# Antibody recognition of an Actinomycetospora nucleoside 2-deoxyribosyltransferase

The target is nucleoside 2-deoxyribosyltransferase from Actinomycetospora.

Target sequence: MRRTAYVASPYGFAESTRHFYDQRLLPLVRAHVDVIDPWVVDLPPGDDPAQRWLALGDVHLAAIAERADLVVACLDQEPPDNGTVVEVAWAAAHGRPVVAYRGDQRQGGEEGLSYNLMIGAAVRRSGGVEVATLEDLDRALARLAA

Starting antibody Fv, numbered sequentially along each chain: VH: QVQLQESGPGLVKPSETLSLTCTVSGFSIKTLPWHWVRQAPGKGLEWLGVIRGNGRQRYNTPFTSRLTISVDTSKNQFSLKLSSVTAADTAVYYCARQSFTALDHWGQGTLVTVSS VL: EIVLTQSPDFQSVTPKEKVTITCRASQSVDENLHWYQQKPDQSPKLLIKHASTLESGIPSRFSGSGSGTDFTLTINSLEAEDAATYYCQQYFLGLSTFGQGTKLEIK

Modelled complex:
Amino acid sequence: MRRTAYVASPYGFAESTRHFYDQRLLPLVRAHVDVIDPWVVDLPPGDDPAQRWLALGDVHLAAIAERADLVVACLDQEPPDNGTVVEVAWAAAHGRPVVAYRGDQRQGGEEGLSYNLMIGAAVRRSGGVEVATLEDLDRALARLAA
Amino acid sequence: QVQLQESGPGLVKPSETLSLTCTVSGFSIKTLPWHWVRQAPGKGLEWLGVIRGNGRQRYNTPFTSRLTISVDTSKNQFSLKLSSVTAADTAVYYCARQSFTALDHWGQGTLVTVSS
Amino acid sequence: EIVLTQSPDFQSVTPKEKVTITCRASQSVDENLHWYQQKPDQSPKLLIKHASTLESGIPSRFSGSGSGTDFTLTINSLEAEDAATYYCQQYFLGLSTFGQGTKLEIK
């Protein structure tokens, strides 16, 4: 049975990043593992919009904790996306390795860090790896699939 | 609080299947990974594999053809089956819980002897 | 596969001595290296997690250090009950391995 990756990213928010997500990132990930794509999940039913959005959040957190074998986290942007950071920490706490992809060249973290020390700590505590290019992402996923 | 208990037959004949169950109490098995580790008499610890509440598993490479780990979330249990056993499979078998990347809770272990 | 090599395999030690055990990984595991104590006929017990974090309930005489490939477990003032076998363990991308173990005996 193939492994399943939850793909945590902000790329669905903007037209330009959605194109990269659909055309480059997801096909690369799918070559190695099955994908849980949070951007295609329907908003749960309900009467209160806020409650429906929180229910969607619960669906995503449950998918990581109960269905995913790993998380591919897209940590581009400065600062990295709040939702993505939460998904990284949640994955680490639930024993899911995080493959963190950040091609963003801005050094937004403490000295020697690409982003905030807490994000880096969570990725490391997940037993995963940080990669900066799609080529390195491809290699990391190939090692997991083997 | 959290307790793990291995159970199953202590004697298995060569070429047959070794089968063990780990019963977990005080914690739901749904969210954290759960491991099997064994130790042959006088030898070190050998990692066998891991399973998650969704039934997905990963095995140590030498065991991929003989090992099956499964989970029953309704009973809060996970199980191990090792086929085609030989005397080399005689060991104490432990189940353990993963927290982050460490194994923080272990069962007491159960000795399984493979003998005619 | 990431191989963990411990040193020494065996050490006979005197109470109150400082004892150092090493674990070397064949490739980097960052801080995802953990130490376990196993007394005769008992299950392993987690001592040190994430290279240097002492598990709750473990005496402060135990400490861990290192990152990447080189790791050390230190017992600063050995007590008789510390006679045991010690294992390092790593986890990387869903796979785990153990070191071969280090046995400490009291002289």

All structures and binding effects described here are computed rather than measured.

## Design 1

Heavy-chain P33N replaces a proline resting on target Gly95, and light-chain N32E replaces an asparagine hydrogen-bonded to the backbone of target Arg124. The pair is predicted to be harmful, so the starting design remains the running best.

No reliable binding geometry emerges. Lost loop rigidity or a lost hydrogen-bond donor could be responsible.

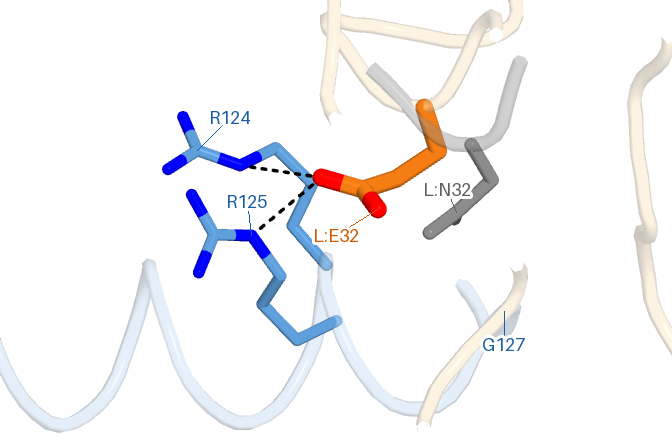
Light-chain N32E is shown by target Arg124, Arg125 and Gly127, with the old side chain gray, the new one orange and target residues blue. Dashes in these pictures mark polar contacts in a single prediction; the text follows the consensus of the predictions, so the two can differ.

## Design 2

Heavy-chain R52W is combined with light-chain F92Y. The arginine hydrogen-bonds to the backbone of target Gly95 and lies against target Arg96 despite their like charges, while the phenylalanine touches target Arg143. This design is predicted to be very harmful.

Its contacts are uncertain. Any relief of charge repulsion may be outweighed by added bulk or the missing hydrogen bond.

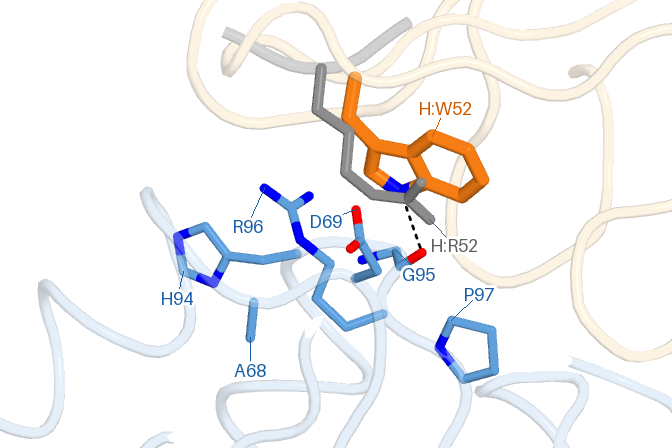
Heavy-chain R52W is shown with target Asp69, Gly95 and Arg96.

## Design 3

Heavy-chain R52Y alters the same arginine beside target Gly95 and Arg96. Heavy-chain F100Q removes a ring nestled against target Ala92, Ala93 and Arg125. Together they are predicted to be harmful.

The complex cannot be modelled with confidence. Polar glutamine is plausibly a poor cover for the alanines, but its effect cannot be separated from that of tyrosine.

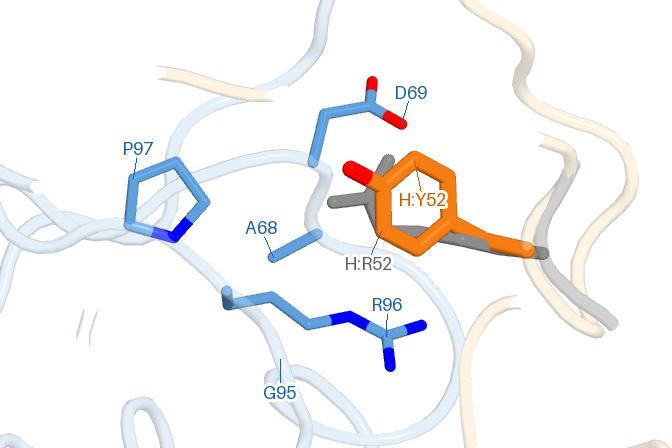
Heavy-chain R52Y is laid onto the earlier design's pose, near target Asp69, Gly95 and Arg96.

## Design 4

Heavy-chain L32V shortens a side chain that leans on target His94. The replacement is predicted to be harmful.

Where valine settles is unclear. Shorter and branched nearer the backbone, it may fail to reach the histidine ring.

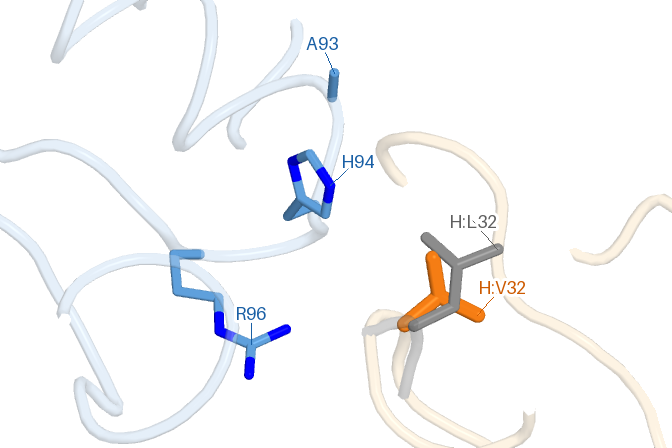
Heavy-chain L32V appears beside target Ala93, His94 and Arg96.

## Design 5

Heavy-chain L32Y exchanges the same leucine, next to target His94, for an aromatic residue. The predicted effect is strongly harmful.

No dependable structure explains it. Tyrosine may be too long here, or its hydroxyl may be buried without a partner.

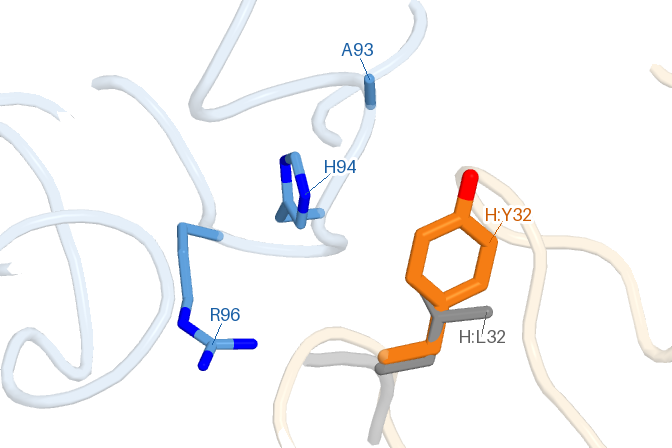
Heavy-chain L32Y appears beside target Ala93, His94 and Arg96.

## Design 6

Heavy-chain P33K and light-chain F92W enlarge the residues touching target Gly95 and Arg143, respectively. The combination is predicted to be very harmful.

Neither new side chain can be placed reliably. Lysine would bring positive charge toward an arginine-rich surface, and tryptophan might crowd its neighbors.

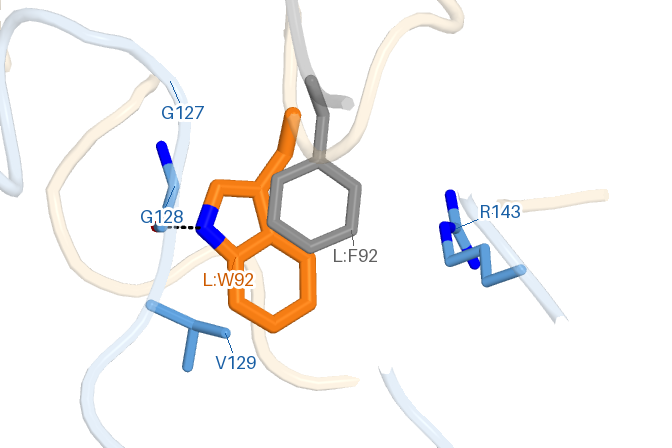
Light-chain F92W is drawn with target Gly128, Val129 and Arg143.

## Design 7

Heavy-chain P33S accompanies light-chain T53N and Y91G. The proline meets target Gly95, the threonine grazes target Arg125, and the tyrosine covers target Gly127. As a set, these are predicted to be harmful.

The binding geometry is unresolved. Both the proline and tyrosine rings are gone, and this design alone cannot apportion the cost.

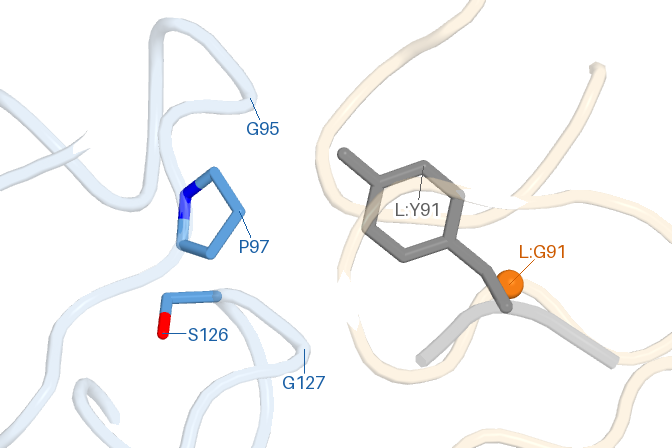
Light-chain Y91G is drawn with target Pro97, Ser126 and Gly127.

## Design 8

Heavy-chain P33S now stands alone, changing only the residue against target Gly95. It is predicted to be very harmful.

Although no trustworthy complex results, the effect belongs to this position, where proline probably shapes the loop for a close fit. The milder outcome of design 7 suggests that its light-chain replacements partly offset the loss.

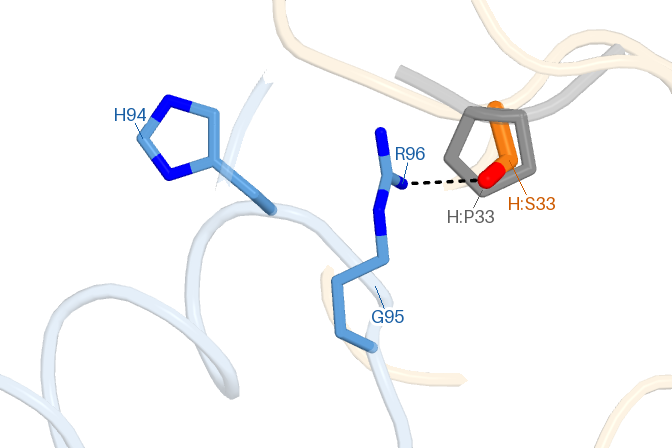
Heavy-chain P33S is shown near target His94, Gly95 and Arg96.

## Design 9

The heavy chain receives K30R, T31I and Q57A. Its Lys30 and Gln57 only brush target Ala65 and Arg3, respectively, while its Thr31 touches target His94 and makes a backbone hydrogen bond to target Arg96. The predicted result is harmful.

The new contacts are unknown. Heavy-chain Thr31 has the most to lose, but no replacement is isolated.

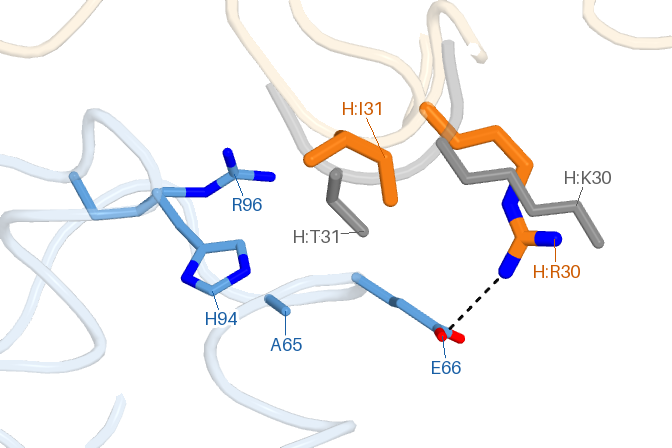
Heavy-chain T31I and K30R are shown with target Ala65, Glu66, His94 and Arg96.

## Design 10

Heavy-chain N54D and R58K join light-chain F92Y. The asparagine hydrogen-bonds to the target backbone at Glu66 and Arg67. The arginine lies against target Arg3 and Leu144, bonding to the latter's backbone, and the phenylalanine meets target Arg143. This combination is predicted to be strongly harmful.

Without a reliable model, the reasons are tentative. Aspartate lacks the amide donor and may be repelled by target Glu66, while lysine cannot reproduce arginine's broad, flat bonding group.

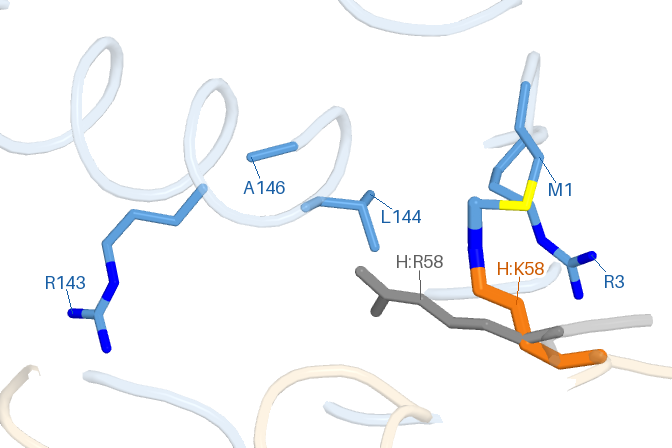
Heavy-chain R58K appears among target Arg3, Arg143 and Leu144.

## Design 11

Light-chain D30E lengthens an acid that rests on target Arg124 and forms a salt bridge with it. The replacement is predicted to be harmful, and the starting design is still the running best.

Glutamate's placement is uncertain. Since the charge is unchanged, its extra length and flexibility are the likely difficulty.

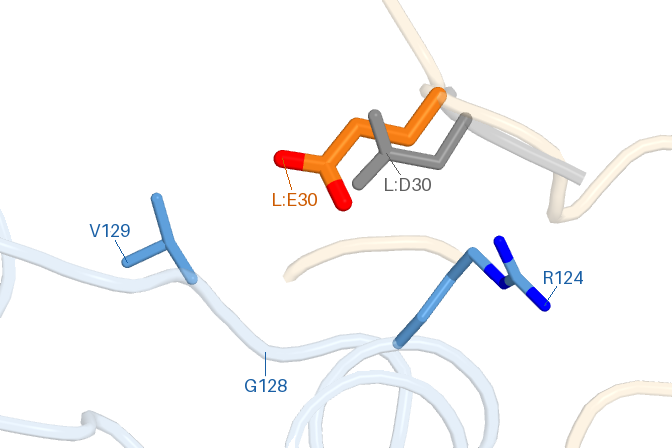
Light-chain D30E is drawn with target Arg124, Gly128 and Val129.

## Design 12

Heavy-chain L32F and R56N are combined with light-chain E31D. The leucine touches target His94. The arginine contacts target Met1, hydrogen-bonds to target Thr4 and the Arg2 backbone, and forms a salt bridge with target Asp69. The glutamate pairs with target Arg124. The set is predicted to be helpful, and all three replacements enter the running best.

Heavy-chain Phe32 keeps the histidine contact. Heavy-chain Asn56 retains the contacts with target Met1 and Arg2 and hydrogen-bonds to target Asp69, as heavy-chain Asn54 now also does. Light-chain Asp31 bridges to target Arg124 and Arg125. Elsewhere, heavy-chain Thr31 shifts from target His94 to Ala65, and light-chain Gln27 loses its hydrogen bond to target Arg143. A compact, neutral amide may suit the target's positively charged N-terminus better than arginine, although the credit here belongs to the set.

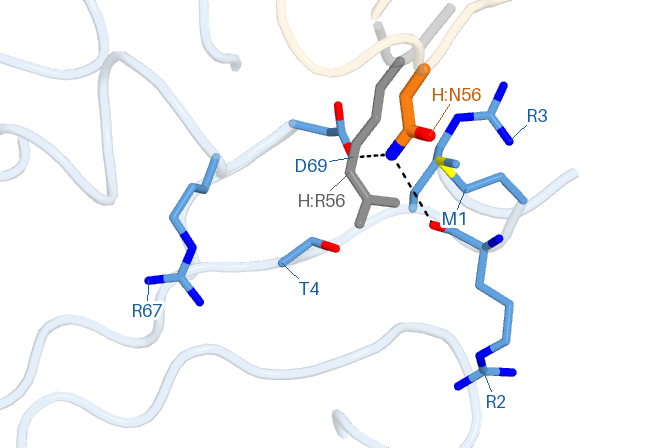
Heavy-chain R56N is shown with target Met1, Arg2, Thr4 and Asp69.

## Design 13

Heavy-chain N56R comes with light-chain D30E and D31E. The asparagine engages target Met1, Arg2 and Asp69. Both aspartates touch target Arg124, and light-chain Asp31 forms salt bridges with it and target Arg125. The design is predicted to be very harmful and is not carried forward.

No convincing complex emerges. Light-chain D30E is already unfavorable alone in design 11, and the restored arginine may add repulsion.

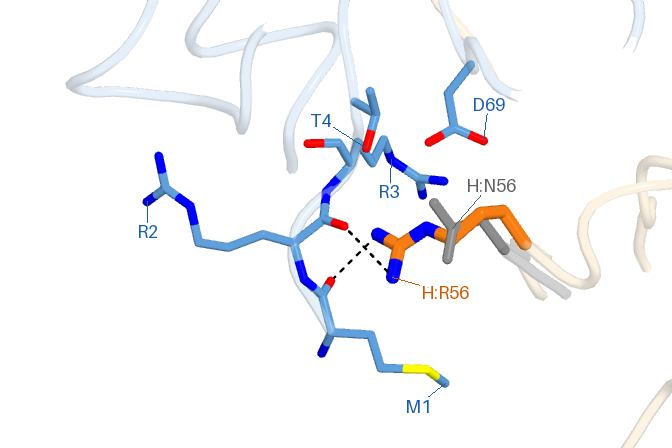
Heavy-chain N56R is shown with target Met1, Arg2, Arg3 and Asp69.

## Design 14

Light-chain D31E alone replaces the aspartate bridging target Arg124 and Arg125. Predicted to be helpful, it joins heavy-chain L32F and R56N in the running best.

The glutamate bridges only to target Arg124, but salt bridges appear between light-chain Asp30 and target Arg124 and between heavy-chain Arg52 and target Asp69. The longer acid may let the wider interface settle more favorably. This result points to the heavy-chain pair as the source of the gain in design 12, and to one or both accompanying replacements as the source of the loss in design 13.

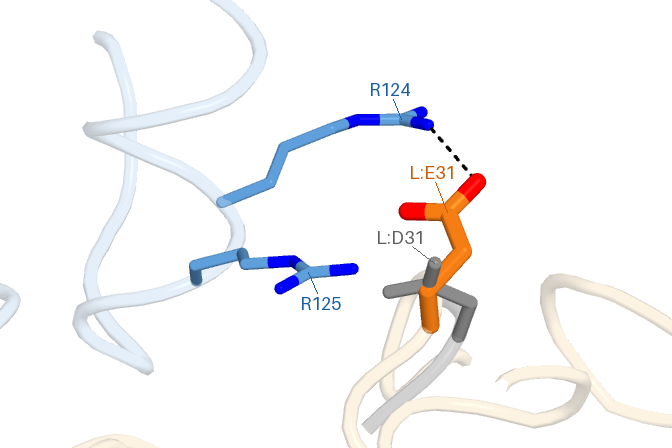
Light-chain D31E appears beside target Arg124 and Arg125.

## Design 15

Light-chain N32H and H50Y replace an asparagine bonded to the backbone of target Arg124 and a histidine lying against target Arg125. The prediction is strongly harmful, leaving the running best unchanged.

The new rings have no well-defined placement. Either could crowd this stretch of the target and disrupt the backbone hydrogen bond.

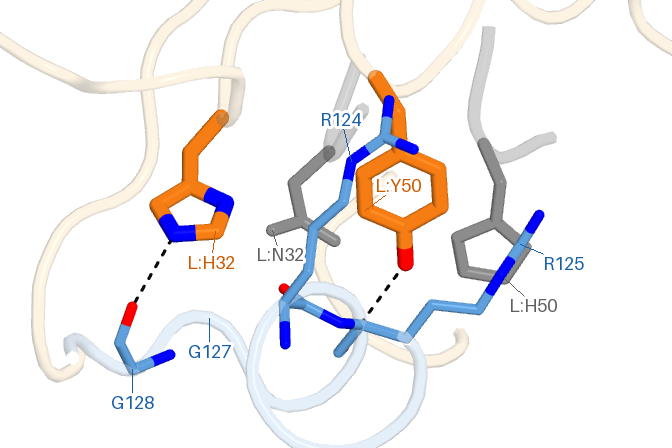
Light-chain N32H and H50Y are drawn with target Arg124, Arg125 and Gly127.

## Design 16

Heavy-chain F32L changes the residue against target His94, and light-chain T53E replaces a threonine that scarcely reaches target Arg125. The pair is predicted to be helpful and becomes part of the running best.

Leucine maintains the histidine contact, while light-chain Glu53 forms a salt bridge with target Arg125. This charge pairing is a plausible source of the gain, though neither replacement is tested alone.

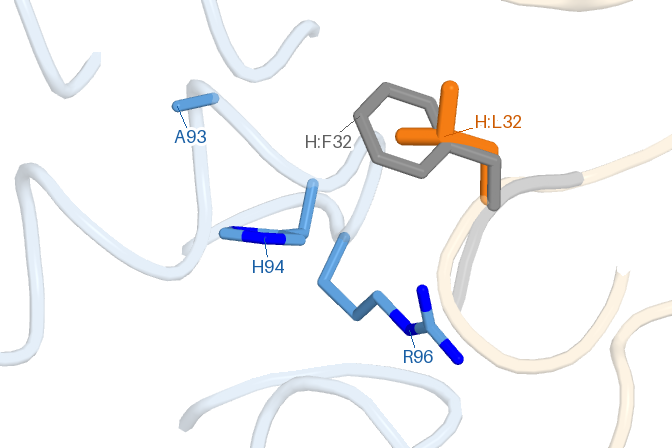
Heavy-chain F32L appears beside target Ala93, His94 and Arg96.

## The overall best and the target's preferences

Design 16 is the best overall, with much better predicted binding than the start. Its net replacements are heavy-chain R56N and light-chain T53E.

Final sequence: VH: QVQLQESGPGLVKPSETLSLTCTVSGFSIKTLPWHWVRQAPGKGLEWLGVIRGNGNQRYNTPFTSRLTISVDTSKNQFSLKLSSVTAADTAVYYCARQSFTALDHWGQGTLVTVSS VL: EIVLTQSPDFQSVTPKEKVTITCRASQSVDENLHWYQQKPDQSPKLLIKHASELESGIPSRFSGSGSGTDFTLTINSLEAEDAATYYCQQYFLGLSTFGQGTKLEIK

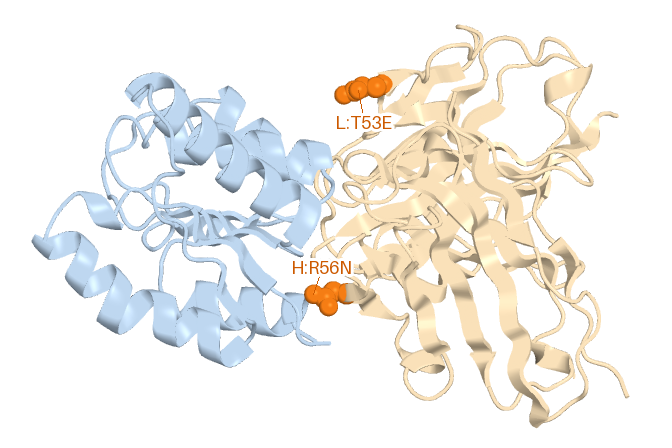
The final complex shows the target in pale blue and the binder in pale orange, with side chains that differ from the start as orange spheres.

The predictions favor light-chain acids of suitable reach: Asp30 and Glu31 at target Arg124, and Glu53 at target Arg125. Around target Asp69, they favor the neutral amides of heavy-chain Asn54 and Asn56, with heavy-chain Arg52 supplying a salt bridge.

The preferred packing comes from heavy-chain Leu32 on target His94, heavy-chain Pro33 on target Gly95, and heavy-chain Phe100 on target Ala92, Ala93 and Arg125. Heavy-chain Thr31 and Arg58 and light-chain Asn32 and Leu93 hold further modelled hydrogen bonds, although their individual importance is untested.

The clearest replacements to avoid are valine or tyrosine at heavy-chain 32, serine at heavy-chain 33 and glutamate at light-chain 30. Aromatics at heavy-chain 52 and larger rings at light-chain 32, 50 and 92 are disfavored on the weaker evidence of combinations. Overall, the predictions favor a binder that preserves this close packing and meets the target's Arg124 and Arg125 with well-placed negative charge.